# Reading a helix, a loop and a strand: an antibody against a thiamine-binding domain protein

An arginine on an exposed helix gives this site its character. It is a long, positively charged side chain with a glutamate close by, so a binder arriving here meets both signs of charge within a small area. The target is a thiamine-binding protein domain-containing protein from Sulfurospirillum, and the binder is an antibody Fv. Every structure and every effect described here is computed; nothing has been measured at the bench, and whether any of these designs really binds is unknown.

Target sequence: MSVLMEFSMFPLEGEGSISADVARIVEMVHKSGYSYKLTPMSTVVETPTMSEALKLVEEAYALLEACGRVYACLKFDIRANREDGMHQKIESVQNKLDCLITI

Starting binder sequence: VH: EVQLQQSGTVLARPGTSVKMSCKASGYDFIDYTMHWVKQRPGQGLEWIGSIDPYRGTTNYKQKFKGKAKLTAVTSASTAYMEVNSLTNEDSAVYYCTRGFFEGDIAYWGQGTLVTVSA VL: DIQMTQTTSSLSASLGDRVTIGCRASQDIRKAANWYQQKPDGAVRLLIYYADRLRSGVPSRFSGSGSGTHFSLTISNLEQEDIGTYFCHQDFKTTDTFGSGTKLEIK

This is the structural model for those sequences.
């Protein structure tokens, strides 16, 4: 099982620093040891199970728990018998194109 | 440019304390966790603990709980470590390092040499 | 309490050699392993992070591999400047641990 999750989460209210809060979420994902990639808009993480992906979301919210309002976007691509889905998706698109793409 | 400037060499007597500093520049100090690492002469690197200057929270390796104290002053972009009850085992070089973010990591200070002698 | 074990404490190799240094974690740390080089003058730099990512500015003759509990650092085409001690490191979750180090000498 491969759960490819793209998520972003940040406070909309509170007296803290948005950049520091987001930095702590990214640090948590980094220290999770899961395959991940940071993008300008979000963090992409691949986990073996949905439970593990949702655990990361729960841990991210715990870092923002003191904030009055939190906004989050979560997207999932879930596929049985997939490994390295983060790179397989890019490769599948590349194999259908007549040109090299920038990744 | 990210720089971590540590305080100078300390000569200390057994049973006393030492407080050393690590002044950060070139980035927003509260965005990153600061770590401290010990190295005795001829030995390997040993993680002491970390401090989150935004939340003020600390993590310590078990053997350093009660031995080392990590603090930070955000207005001065400076992290501090105090090592108490000094013994010969505390003679080492102590490094501050900036924690990882966005895949570009491992900014190390130049180290602070602490020598404990009777 | 995650231990990082480097069973080889020293290596001696010739210029141009391919050298592999191993490290074993006491539990599954997924890809949360890093490699550091300490030069003889004491300077420490990060070479490899997240098990297999090369840090910007580090020569491409360095590479890392592994996940879970087994990790390795490979230096291809060994150069004189590669003399030093190599440490594996884990930053899985809340605490960090370094391996004991592998000293590389060039004969």

Binder residues carry the prefix H: (heavy chain) or L: (light chain); residues without a prefix belong to the target. Numbers simply count along each chain, so they are not standard antibody numbering.

The arginine is R24. In the starting model, H:D52 forms a salt bridge with it, while the backbones of H:I30 and H:D31 hydrogen-bond to it. H:Y54 covers the start of the helix, around A20 and D21. The third heavy-chain loop crosses H30 and V26, and the light chain covers the loop from K31 to S35, chiefly through L:R30 and L:Y50. Each mutant below is compared with the parent sequence, meaning the best design so far.

## 1. L:A32→R

L:A32 sits in the first light-chain loop, where its small side chain makes only marginal contact with G33. The swap puts a long, charged side chain there. The modelled interface deteriorates badly, and the model no longer settles on a trustworthy arrangement, so no new contacts can be read. A likely reason is bulk: arginine may not fit where alanine did. The parent sequence stays as it was.

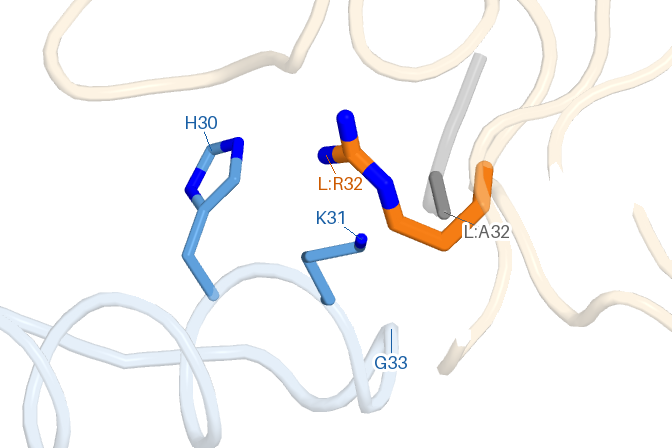
L:A32→R beside target residues H30, K31 and G33, with the old side chain in gray, the new one in orange and the target in blue. Only one of the repeated predictions is pictured each time, with dashes for its possible hydrogen bonds; the text counts only contacts that most of the models share.

## 2. L:Y50→D

L:Y50, in the second light-chain loop, lies against H30, G33, Y34, S35 and Y36, and its side chain hydrogen-bonds to the backbone of G33 and Y34. The swap replaces a broad aromatic ring with a short acid. Again the modelled interface is far worse, with no dependable placement to inspect. Aspartate is probably too small and too polar to replace the surface that tyrosine offers. The parent sequence is kept.

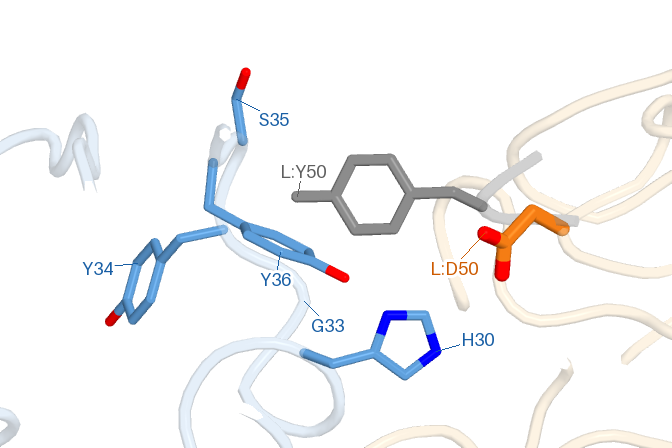
L:Y50→D with target residues H30, G33, Y34, S35 and Y36.

## 3. L:F92→T + L:K93→E

These neighbours sit in the third light-chain loop. L:F92 rests its ring on S32, while L:K93 pairs with K31 through its backbone. The mutant loses the ring and reverses a charge. The modelled interface deteriorates sharply, and the predicted pose is too uncertain to show what replaces the old contacts. Losing the aromatic surface may contribute, but the two swaps came together and the damage can't be assigned to either. Neither is carried forward.

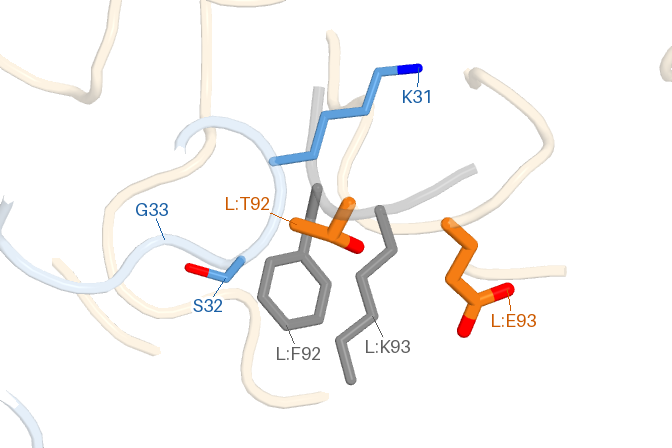
L:F92→T and L:K93→E near target residues K31, S32 and G33.

## 4. L:R55→Q

L:R55 belongs to the second light-chain loop but has no lasting contact with the target. The swap trades its positive charge for a neutral, polar side chain. The modelled interface improves. L:Q55 doesn't touch the target steadily either, so the contacts leave the gain unexplained. The parent sequence now carries L:Q55.

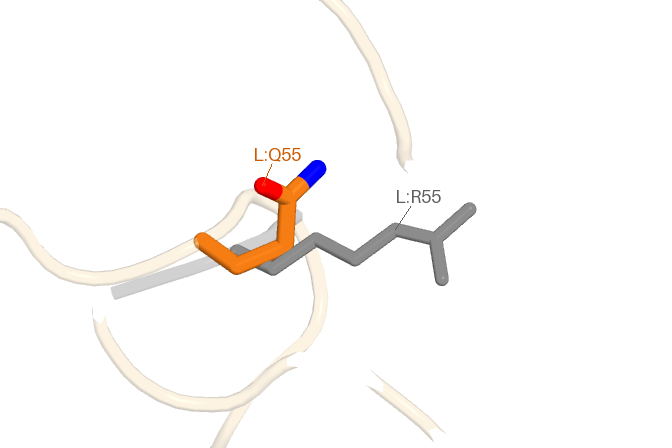
L:R55→Q, at a position with no target residue close enough to be drawn.

## 5. L:R30→N

L:R30, in the first light-chain loop, lies along G33 and Y34. Its side chain hydrogen-bonds to the backbone of S32 and also to Y34. Asparagine is polar too, but shorter and uncharged. The modelled interface becomes much worse, and no arrangement is predicted with confidence. The shorter side chain probably can't cover the same stretch of loop. Arginine stays.

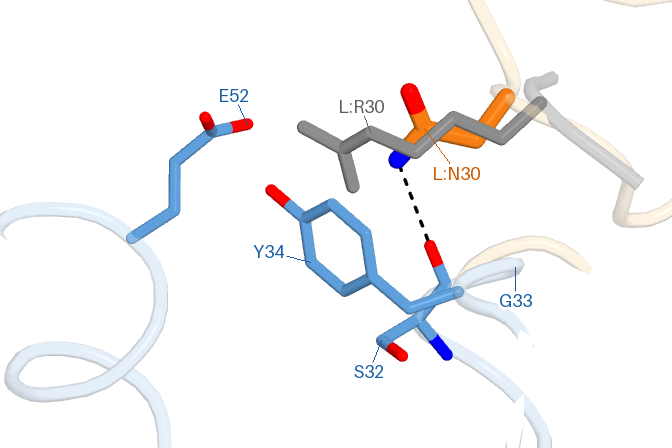
L:R30→N with target residues S32, G33, Y34 and E52.

## 6. H:T33→S + H:I105→E

H:T33, in the first heavy-chain loop, hydrogen-bonds to E27. H:I105, in the third, has no steady target contact. The first swap trims a methyl group; the second turns a greasy side chain into an acid. The modelled interface improves. H:S33 keeps the bond to E27, as its retained hydroxyl would allow, and H:E105 still touches nothing steadily. Elsewhere, H:Y54 now reaches R24 and L:R53 hydrogen-bonds to S35, while the salt bridges H:E102–K37 and L:D96–K31 disappear. Which swap helps remains open. Both enter the parent sequence.

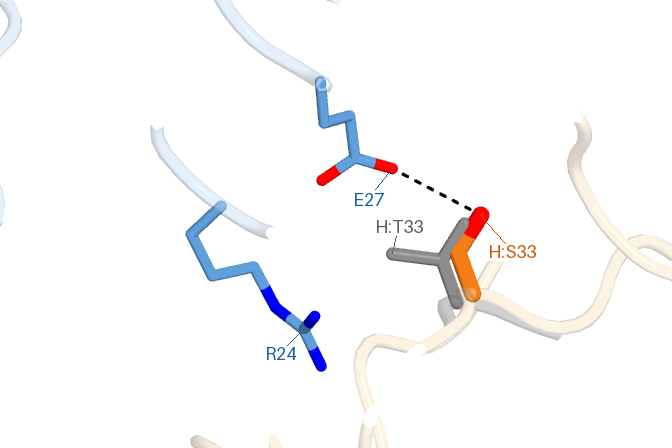
H:T33→S with target residues R24 and E27.

## 7. H:F100→T

H:F100, in the third heavy-chain loop, stacks its bulk against H30. The swap leaves a small, polar side chain. The modelled interface deteriorates, though not drastically, and H:T100 makes only slight contact with H30. Threonine likely offers too little surface to replace the ring. Phenylalanine is retained.

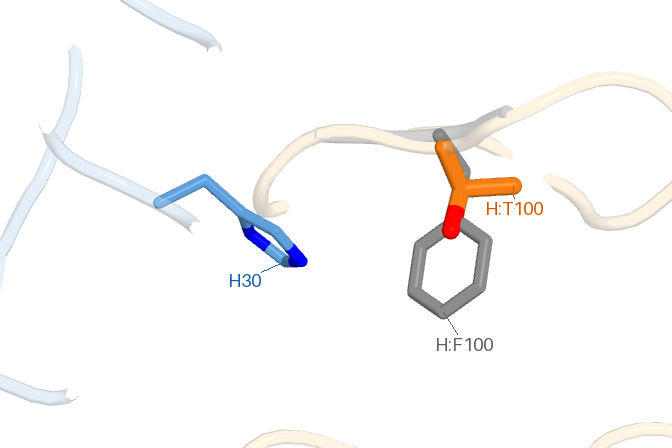
H:F100→T facing target residue H30.

## 8. H:Y54→W + H:F100→Y

H:Y54, in the second heavy-chain loop, covers S17, A20, D21 and R24, and its side chain hydrogen-bonds to D21 and to the backbone of S17. H:F100 lies on H30. Both swaps keep an aromatic ring. The modelled interface is worse. H:W54 keeps its bond to D21 but loses the one to S17 and its packing on D21 and R24, touching G16 instead. H:Y100 still covers H30, and H:E102 regains a salt bridge with K37. The lost S17 bond may matter, but the pair can't be separated. The parent sequence is unchanged.

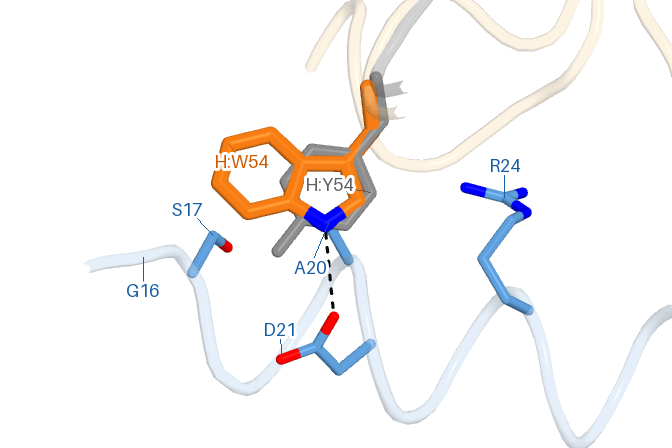
H:Y54→W with target residues G16, S17, A20, D21 and R24.

## 9. H:D31→E

H:D31, in the first heavy-chain loop, packs against S19 and hydrogen-bonds to it, while its backbone bonds to R24. The swap lengthens the side chain and keeps the charge. The modelled interface holds level. H:E31 repeats all of these contacts, although H:Y54 loses its packing on S17 and R24. Keeping the acid group probably explains the tolerance. With no gain, the swap isn't adopted.

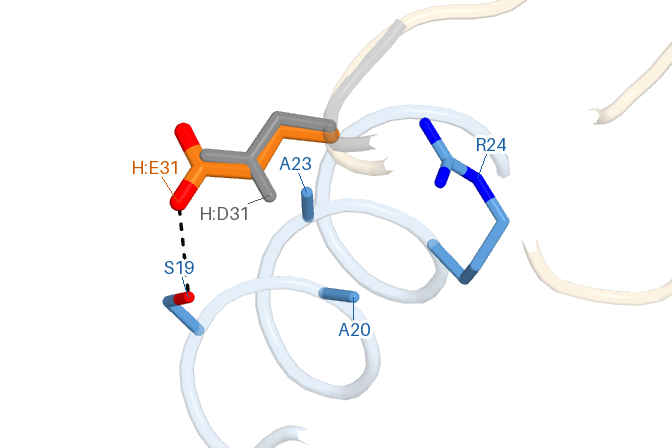
H:D31→E with target residues S19, A20, A23 and R24.

## 10. H:E102→F

H:E102, in the third heavy-chain loop, runs alongside the strand. It packs on Y36 and K37, its backbone bonds to Y36, and its side chain bonds to the backbone of L38. The swap exchanges an acid for a ring. The modelled interface deteriorates severely. H:F102 keeps the backbone bond and packs on Y36 and L38, but the side-chain bond and the K37 contact are gone, as is the L:R53–S35 bond. Phenylalanine can neither make that hydrogen bond nor offer a negative charge near K37, which plausibly accounts for the loss. Glutamate stays.

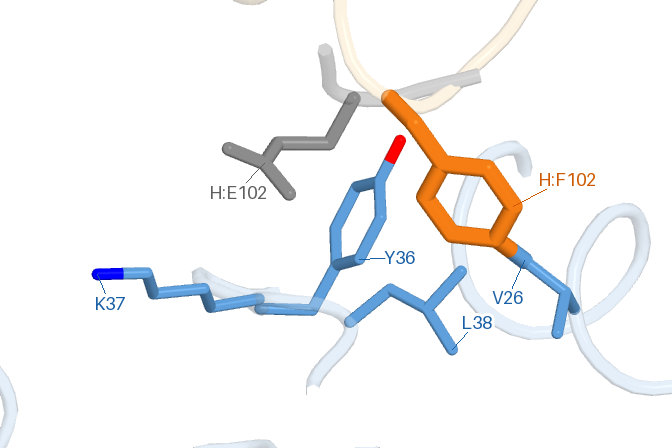
H:E102→F with target residues V26, Y36, K37 and L38.

## 11. H:F101→L

Next door, H:F101 packs on A23, V26 and E27 of the helix. Leucine is also nonpolar, but smaller and without a ring. The modelled interface is worse. H:L101 touches the same three residues, so its own contacts don't explain the result; the L:R53–S35 bond and the packing of H:Y54 on S17 are lost at a distance. A poorer fill by the smaller side chain is possible. The parent sequence keeps phenylalanine.

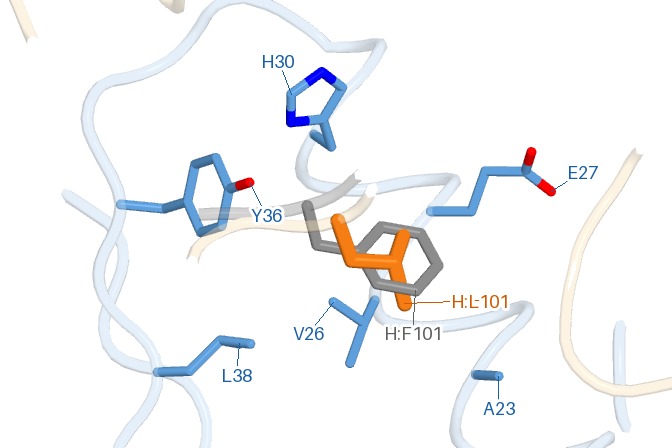
H:F101→L with target residues A23, V26, E27, H30, Y36 and L38.

## 12. L:R30→G

L:R30 still covers G33 and Y34, with side-chain hydrogen bonds to Y34 and the S32 backbone. Glycine removes the side chain altogether. The modelled interface deteriorates greatly. L:G30 only brushes G33, and although L:K31 now packs on S35, the L:R53–S35 bond is lost. The simplest reading is that nothing replaces the missing side chain. Arginine is kept.

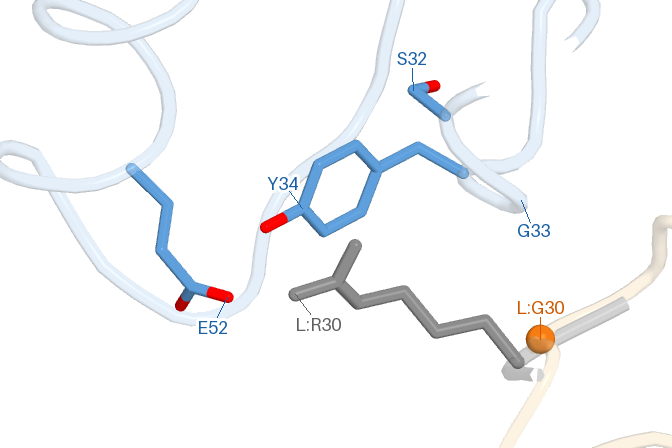
L:R30→G with target residues S32, G33, Y34 and E52.

## 13. H:D31→E + H:S33→E

H:D31 holds S19 and, through its backbone, R24; H:S33 hydrogen-bonds to E27. This mutant has a glutamate at both positions. The modelled interface is essentially unchanged. H:E31 repeats the old contacts, while H:E33 packs on E27 despite their matching charges and forms a salt bridge with K31. Attraction to K31 may offset repulsion from E27. Neither swap is carried forward.

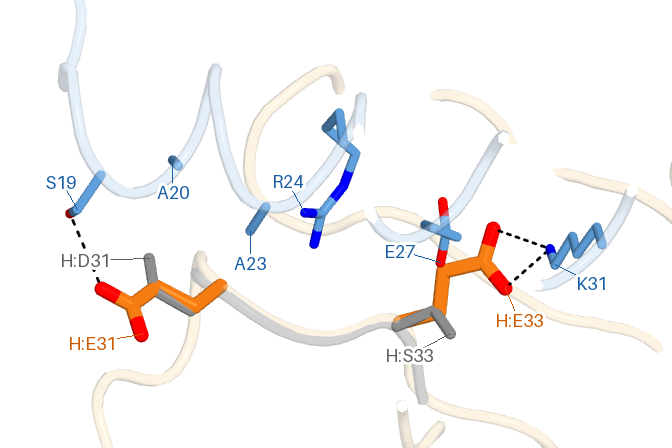
H:D31→E and H:S33→E with target residues S19, A20, A23, R24, E27 and K31.

## 14. L:Y50→M

L:Y50 packs on H30, G33, Y34 and Y36, with side-chain hydrogen bonds to the backbone of H30, G33 and Y34. Methionine is long and nonpolar but has neither ring nor hydroxyl. The modelled interface improves. L:M50 packs on S35 and Y36 only, and H:R55 gains packing on L63. A flexible, greasy side chain may suit this surface, but the shorter contact list doesn't itself explain a gain. L:M50 joins the parent sequence.

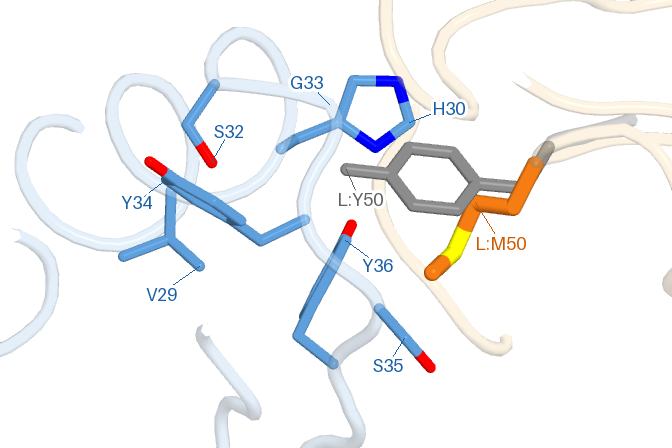
L:Y50→M with target residues V29, H30, S32, G33, Y34, S35 and Y36.

## 15. H:D52→F + L:R30→L

H:D52, in the second heavy-chain loop, forms the salt bridge with R24, though it also sits near the like-charged E27. L:R30 holds S32, G33 and Y34. Both swaps replace charge with nonpolar bulk. The modelled interface deteriorates. H:F52 packs on A23 and R24, and L:L30 on G33 and Y34, but the salt bridge and the L:R30 hydrogen bonds vanish. So do the backbone bonds from H:I30 and H:D31 to R24. Packing alone may not repay lost polar contacts, though the swaps' shares are unknown. The parent sequence stands.

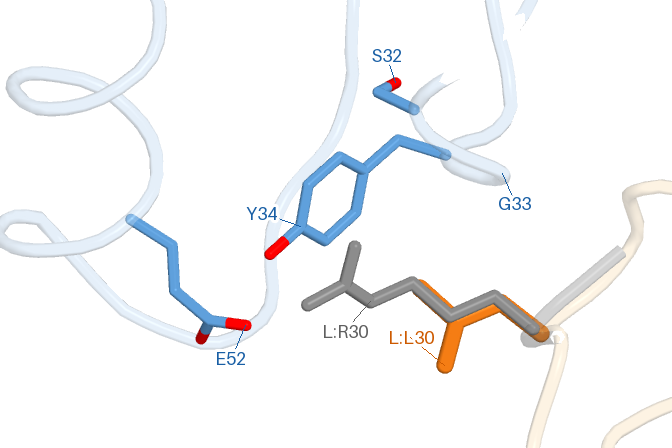
L:R30→L with target residues S32, G33, Y34 and E52.

## 16. H:D28→S

H:D28, at the edge of the first heavy-chain loop, just grazes S19. Serine is smaller and uncharged. The modelled interface stays about the same, and H:S28 has no steady contact. The position is probably too peripheral for this change to matter. Aspartate remains.

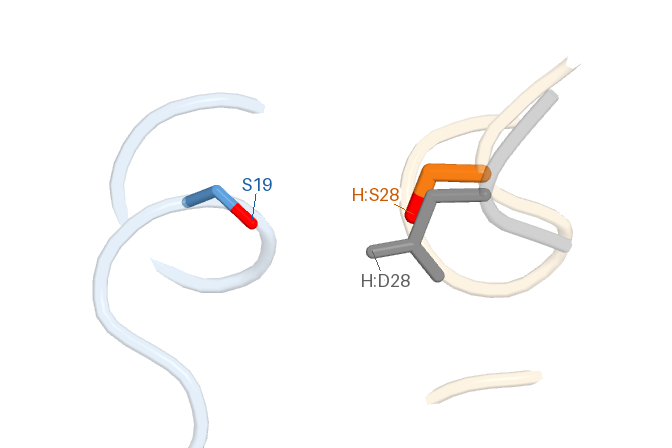
H:D28→S near target residue S19.

## 17. L:R30→K + L:K93→R

L:R30 makes its usual contacts with S32, G33 and Y34, and L:K93 pairs with K31 through its backbone. The swaps exchange one positively charged residue for another at each position. The modelled interface neither gains nor loses appreciably. L:K30 still packs on G33 and Y34 but drops its hydrogen bonds; L:R93 keeps backbone pairing with K31 and adds a salt bridge with E59. Preserved charge and length may explain the balance. The parent sequence doesn't change.

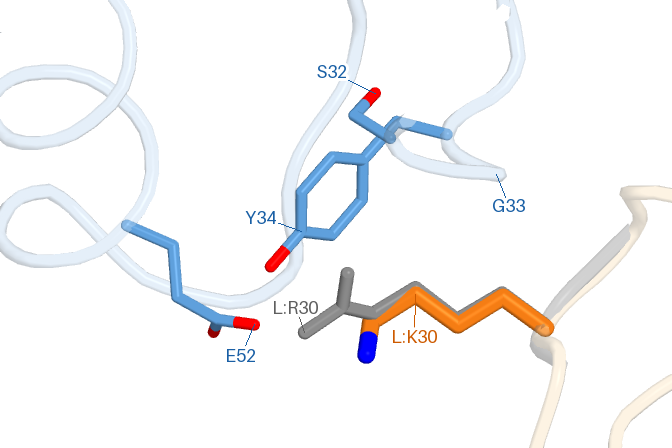
L:R30→K with target residues S32, G33, Y34 and E52.

## 18. H:F101→L + L:D91→E

H:F101 packs on A23, V26 and E27, while L:D91, in the third light-chain loop, hydrogen-bonds to H30. The mutant combines a smaller nonpolar side chain with a longer acid. The modelled interface is about as good as before. H:L101 now packs on V26, E27 and H30, and L:E91 keeps its bond to H30 and packs on it too. The added H30 contacts may compensate for the lost ring, but the pair leaves this unproven. Neither swap is adopted.

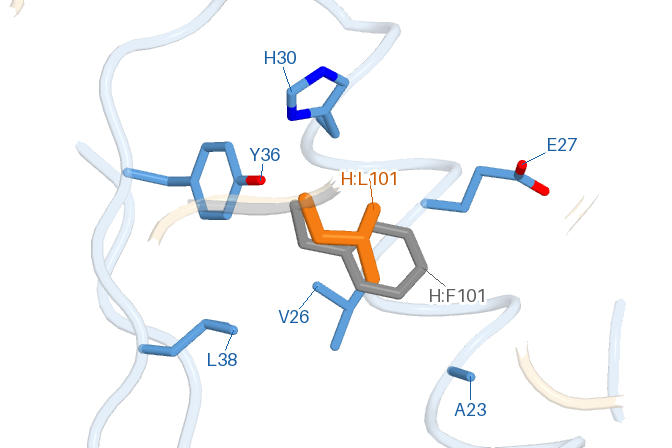
H:F101→L with target residues A23, V26, E27, H30, Y36 and L38.

## The final design

The best design carries L:R55→Q, H:T33→S, H:I105→E and L:Y50→M. Its modelled interface is far better than the starting one, and its pose is predicted with confidence.

Final binder sequence: VH: EVQLQQSGTVLARPGTSVKMSCKASGYDFIDYSMHWVKQRPGQGLEWIGSIDPYRGTTNYKQKFKGKAKLTAVTSASTAYMEVNSLTNEDSAVYYCTRGFFEGDEAYWGQGTLVTVSA VL: DIQMTQTTSSLSASLGDRVTIGCRASQDIRKAANWYQQKPDGAVRLLIYMADRLQSGVPSRFSGSGSGTHFSLTISNLEQEDIGTYFCHQDFKTTDTFGSGTKLEIK

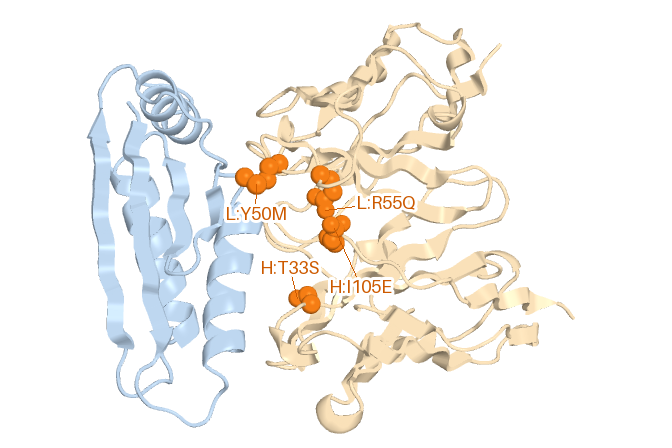
The whole final complex, with the target in pale blue, the binder in pale orange and the side chains that differ from the start as orange spheres.

## What this target wants from a binder

The predictions favor a long, positively charged side chain at L:30 against the S32–Y34 loop. Asparagine and glycine are heavily penalized there, while lysine is tolerated alongside L:K93→R. Beside it, L:32 should stay small, since arginine is strongly disfavored. L:50 wants a sizeable side chain with nonpolar surface: methionine is preferred to tyrosine, and aspartate fares badly.

On the heavy chain, H:102 calls for an acid beside K37 and L38, not a ring. H:100 favors an aromatic residue over H30; threonine is too slight. Phenylalanine is the safer choice at H:101, although leucine holds level when paired with L:D91→E. An acid at H:52 suits R24, and tyrosine at H:54 suits S17 and D21, but both lessons rest on paired swaps. So does the case for keeping L:F92 and L:K93 rather than threonine and glutamate.

H:31 accepts either acid, H:33 accepts serine and apparently glutamate, and H:28 seems free to vary. The improvements involving L:55 and H:105 are a reminder that positions without steady target contacts can still shift a prediction, for reasons the contacts don't reveal.